# Fitting a two-helix minibinder to a DeoR-type protein

The surface that the binder comes to cover is a stretch of helix and several neighboring loops on an HTH deoR-type domain-containing protein from Chloroflexota.

Target sequence: MNYRQKLILEKLAARDYMTIEALAQEFGVSKMTIHRDLAALQQAGFVLKQYGKVTAMPKRNSSWADQCQMCGQKIKEQNAFTLVSAEGNLYRLCCPHCGLMAYRQHGDSWQTLATDFLHGHVITAFQAHYLIDLELTICCSPTVLAFDSRAEALKFQKGFGGRVVDFYQAVEFINQNPIRSQIHGGSQ

The 66-residue starting binder: NPSPEEVREAIREQKARIRKLRRLFREIIRELIRNGSASREEIREVRKGFRRAIEKFEEDLEELEQ

Every structure here is computed, and every verdict on binding comes from those models, with nothing measured. Each mutant is made from and compared with the template, the best design so far. The first template is the starting binder, which the prediction cannot place reliably on the target.

## F50D

What happens when aspartate replaces Phe50 in the binder's second helix? Predicted binding is weaker. Neither design docks convincingly, so contacts cannot tell us why.

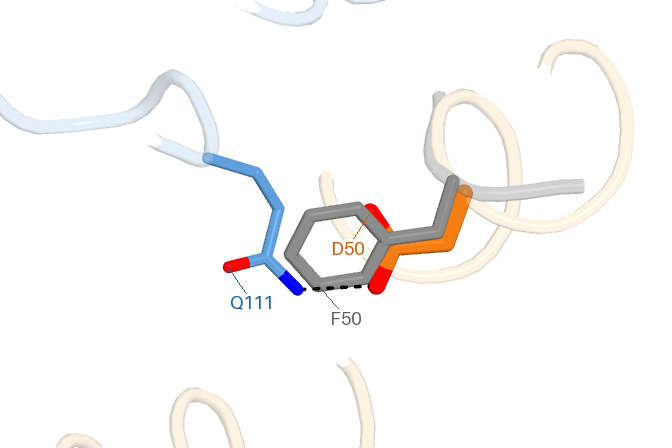
F50D near target Gln111, with the old binder laid onto the new pose, the old side chain gray, the new one orange and the target blue. Only one of the repeated predictions is pictured each time, with dashes for its possible hydrogen bonds; only those that persist from model to model count as bonds in the text.

## S37I/A53M

Does it help to add hydrophobic bulk at binder Ser37, in the loop, and Ala53, in the second helix? This mutant comes out behind in the prediction. Its placement remains uncertain, and the effects of the two replacements cannot be separated.

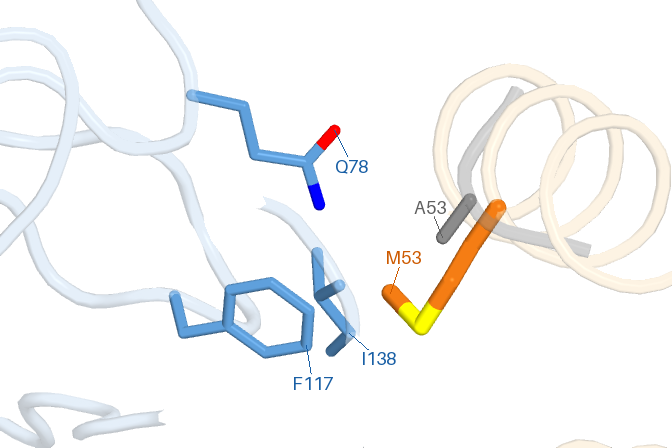
A53M near target Gln78, Phe117 and Ile138, with the old binder laid onto the new pose.

## L21I/F50M

What about isoleucine for Leu21 in the binder's first helix, together with methionine for Phe50? Predicted binding is much stronger, and this mutant becomes the template. The binder now has a definite seat, with Ile21 against target Leu118 and Met50 against target Phe160. Each helix thus covers a hydrophobic target side chain, though this comparison alone cannot divide the credit.

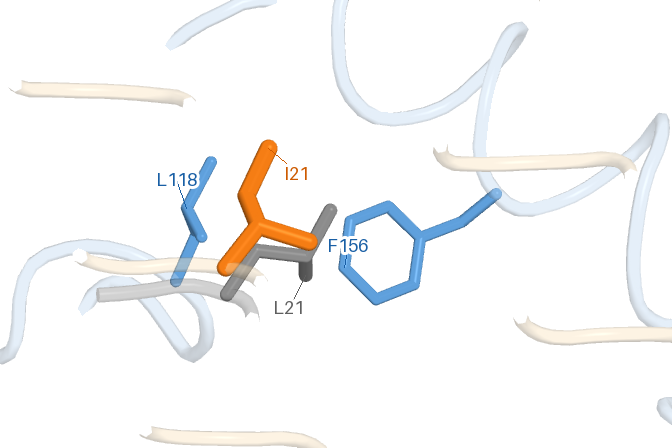
L21I with target Leu118 and Phe156.

## K56D

How does reversing the charge of binder Lys56, in the second helix, play out? The calculation strongly disfavors it. The lysine lies against target Lys155 and Lys158, whereas the mutant has no dependable placement. An acid looks attractive beside lysines, but their long hydrocarbon stems can also pack together, and aspartate is probably too short to join in.

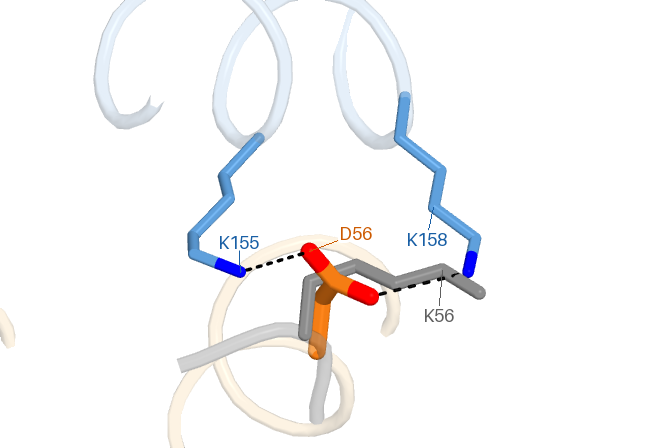
K56D with target Lys155 and Lys158.

## M50F

What if binder position 50 returns to phenylalanine? The mutant comes out ahead in the prediction and is the new template. Methionine meets target Phe160, while the ring reaches Phe156 as well, a plausible match for an aromatic patch. Binder Phe25 gains contact with target Leu118 and binder Val46 with target Phe160, although binder Phe57 leaves target Phe156.

Only L21I now separates the template from the start, so that replacement is enough to give the large predicted gain.

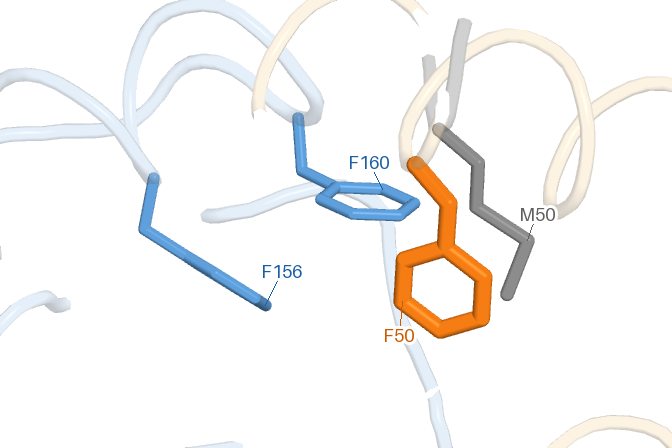
M50F with target Phe156 and Phe160.

## N35S

Does it matter if Asn35, in the binder's first helix, becomes serine? Predicted binding is far weaker. Neither small polar residue keeps a steady hold on the target, so the contacts leave this loss unexplained.

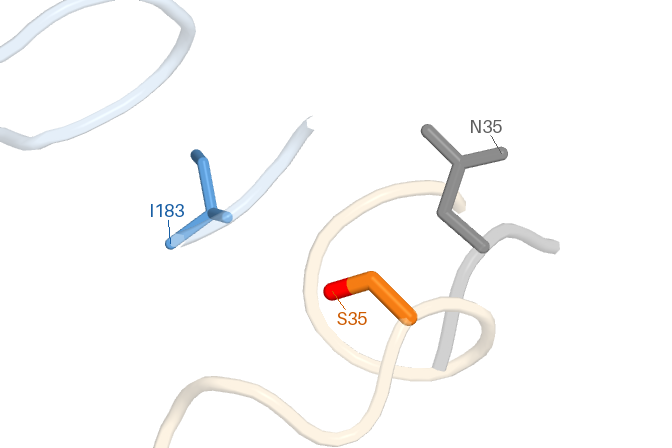
N35S with target Ile183.

## F57N

How does asparagine fare in place of Phe57 in the binder's second helix? It falls far behind in the prediction. The ring rests against target Leu118, Glu152 and Lys155, and without it the docking becomes uncertain. A small amide presumably cannot cover the leucine and the carbon stems of those charged residues.

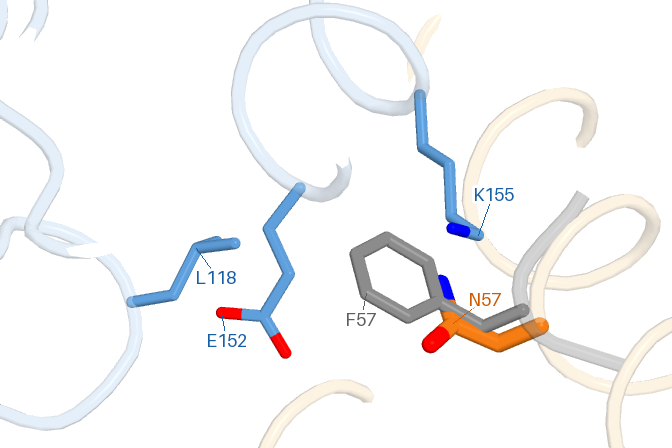
F57N laid onto the template's pose, with target Leu118, Glu152 and Lys155.

## E31Y

What does tyrosine do in place of Glu31 in the binder's first helix? It is heavily disfavored by the calculation. Glutamate forms a salt bridge with target Lys76, which neutral tyrosine cannot reproduce. That loss may be why the mutant finds no reliable position.

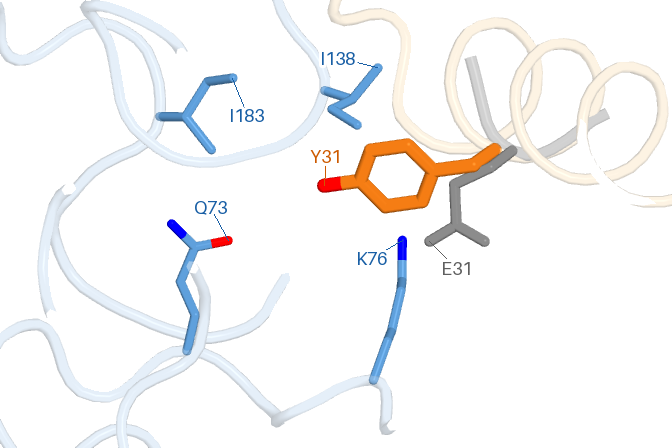
E31Y with target Gln73, Lys76, Ile138 and Ile183.

## I21V

Suppose binder Ile21 shortens by one carbon, to valine: what follows? Predicted binding is much weaker. Valine still touches target Leu118, but binder Arg17, Leu24 and Phe25 lose their packing against target His119, Gln78 and Leu118, respectively. Since leucine also fares poorly here, the first helix seems to depend on isoleucine's particular combination of length and branching.

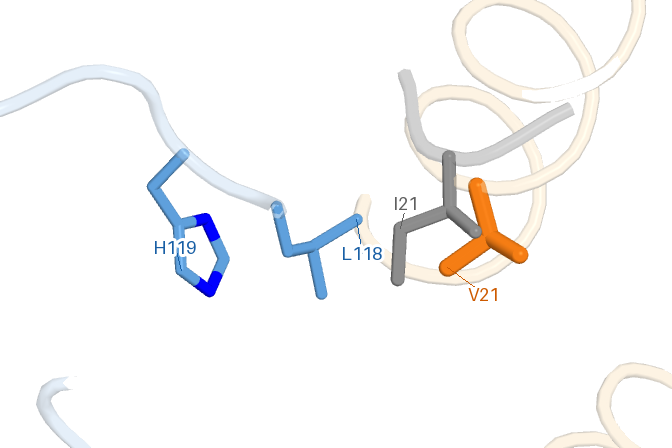
I21V with target Leu118 and His119.

## A53M

How does methionine at binder position 53 do alone, on the present template? It comes out far behind in the prediction. Alanine only grazes target Lys155, Phe156 and Gly159, and with methionine the complex can no longer be modelled with confidence. The gap may be too shallow for so long a side chain.

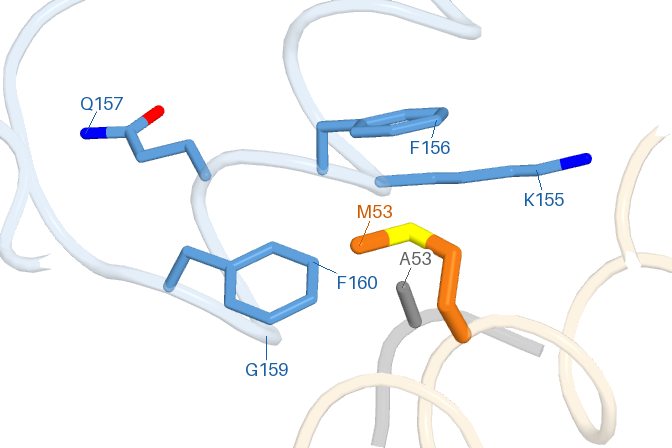
A53M with target Lys155, Phe156, Gly159 and Phe160.

## R52M/A53L

And leucine at that position, with methionine replacing binder Arg52? The calculation strongly disfavors the pair. In the template, Arg52 hydrogen-bonds to the backbone of target Lys158 and Gly159, while Ala53 skims the same helix. The mutant has no settled placement. Methionine cannot donate those bonds and leucine may crowd the surface, so either could be responsible.

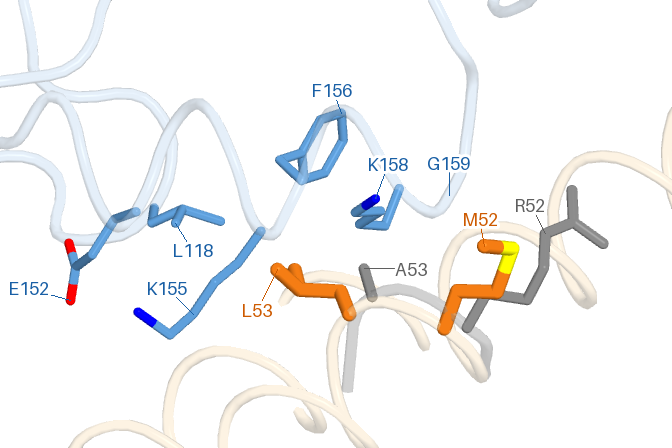
R52M/A53L laid onto the template's pose, with target Lys155, Phe156, Lys158 and Gly159.

## R17Y

What comes of exchanging Arg17, in the binder's first helix, for tyrosine? Predicted binding is far weaker. Arginine lies along target His119 and forms a salt bridge with target Glu152, while the mutant docks unconvincingly. A ring could in principle pack against histidine, but it offers the glutamate no positive charge.

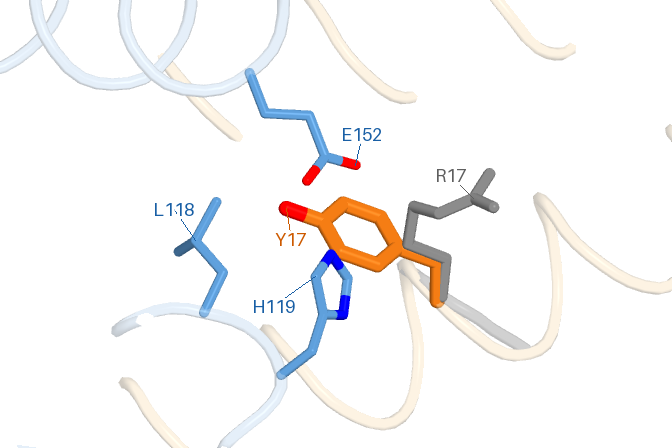
R17Y laid onto the template's pose, with target Leu118, His119 and Glu152.

## A53V

Where does valine at binder position 53 leave us? It is favored by the calculation and joins the template. Alanine's glancing touch becomes real packing against target Lys155, Phe156 and Phe160, although binder Arg52 gives up its hydrogen bond to the backbone of target Lys158. Compact, branched valine appears to fill a space that methionine, and perhaps leucine, overfills.

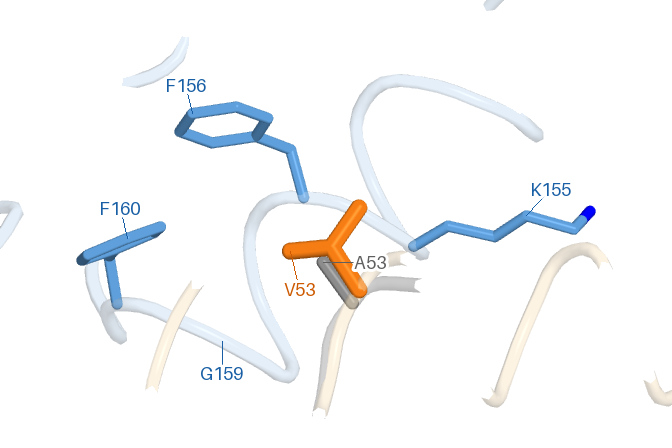
A53V with target Lys155, Phe156, Gly159 and Phe160.

## R17S/D60W

What if binder Arg17 becomes serine while Asp60, in the second helix, becomes tryptophan? The mutant lands far behind in the prediction. The old residues form salt bridges with target Glu152 and Lys155, respectively, and the arginine also meets target His119. With both charges gone, no trustworthy arrangement emerges, though tryptophan's bulk could also contribute.

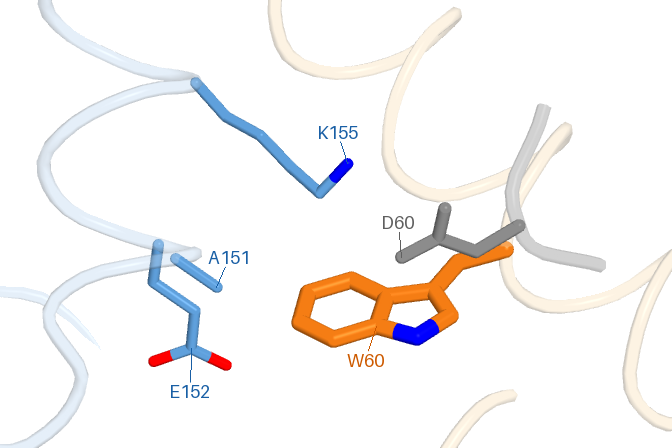
D60W with target Ala151, Glu152 and Lys155.

## F57W

Does a larger aromatic group suit binder position 57? With tryptophan, predicted binding is much weaker. Phenylalanine's fit against target Leu118, Glu152 and Lys155 gives way to uncertain docking. Taken with the asparagine mutant, this suggests a site that selects for size and shape as well as nonpolar character.

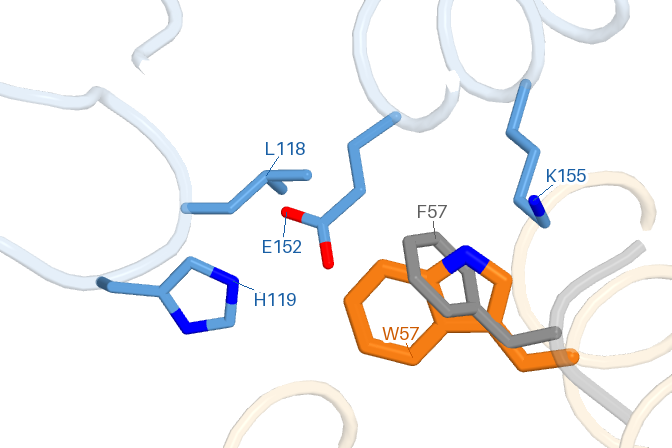
F57W laid onto the template's pose, with target Leu118, His119, Glu152 and Lys155.

## V46T

What is the effect of threonine for Val46 in the binder's second helix? Predicted binding is about the same, and the template keeps valine. Threonine has a similar shape, with a hydroxyl in place of a methyl. It retains the contact with target Phe160 and drops the one with target Leu136, which apparently contributes little.

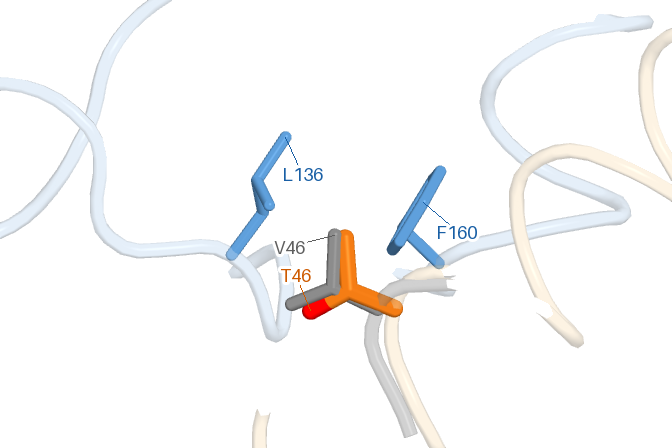
V46T with target Leu136 and Phe160.

## F50Y/R52P

How do tyrosine at binder position 50 and proline at 52 fare together? They are sharply disfavored by the calculation. Tyrosine only brushes target Phe160, where phenylalanine packs, and proline meets target Lys158 in addition to Gly159. Binder Phe25 shifts from target Leu118 to Phe160, and binder Glu31 stops packing against target Lys76. The hydroxyl may be unwelcome in a nonpolar patch, and proline tends to distort helices, but neither replacement is tested alone.

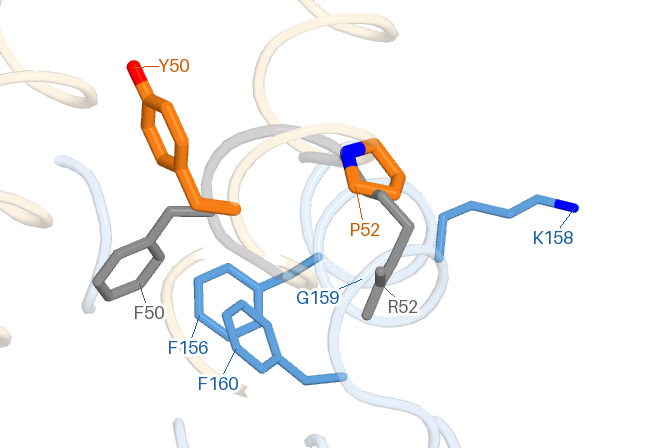
F50Y/R52P with target Phe156, Lys158, Gly159 and Phe160.

## K20R/R52Y

What about arginine for Lys20 in the binder's first helix, with tyrosine for Arg52? This mutant comes out behind in the prediction. Before and after, binder position 20 hardly reaches target His119 and position 52 rests on target Gly159, so the contacts offer no clear reason.

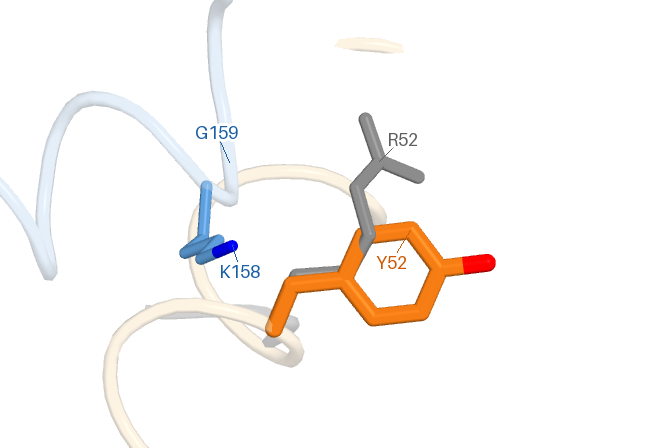
R52Y with target Lys158 and Gly159.

## L21I/A53V and what the target wants

The best design carries L21I/A53V, with the original Phe50 restored. Its interface is modelled with confidence, and its predicted binding is far stronger than that of the start.

Final sequence: NPSPEEVREAIREQKARIRKIRRLFREIIRELIRNGSASREEIREVRKGFRRVIEKFEEDLEELEQ

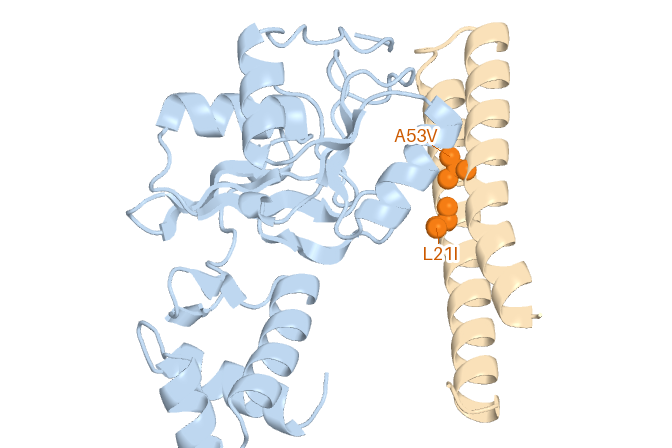
The final complex, with the target pale blue, the binder pale orange and the L21I/A53V side chains as orange spheres.

The predictions favor a closely fitted hydrophobic face. On the binder's first helix, Ile21, Leu24, Phe25 and Ile28 together cover target Phe117 and Leu118, with isoleucine preferred at 21 over both leucine and valine. On the second helix, Phe50 and Val53 meet the patch formed by target Phe156 and Phe160, and binder Phe57 sits between target Leu118 and the target helix. Binder position 46 accepts valine or threonine.

Around that face, the calculation favors keeping the charged partners: binder Arg17 with target Glu152, binder Glu31 with target Lys76, and probably binder Asp60 with target Lys155, although Asp60 is never changed alone. It also prefers lysine to a short acid at binder position 56.

The predictions argue against methionine at binder position 53, asparagine or tryptophan at 57, aspartate at 50 and, for unclear reasons, serine at 35. Every mutant that replaces binder Arg52 also falls behind, always with a second replacement present. On this surface, the lasting predicted gains come from small adjustments to the shape of nonpolar side chains.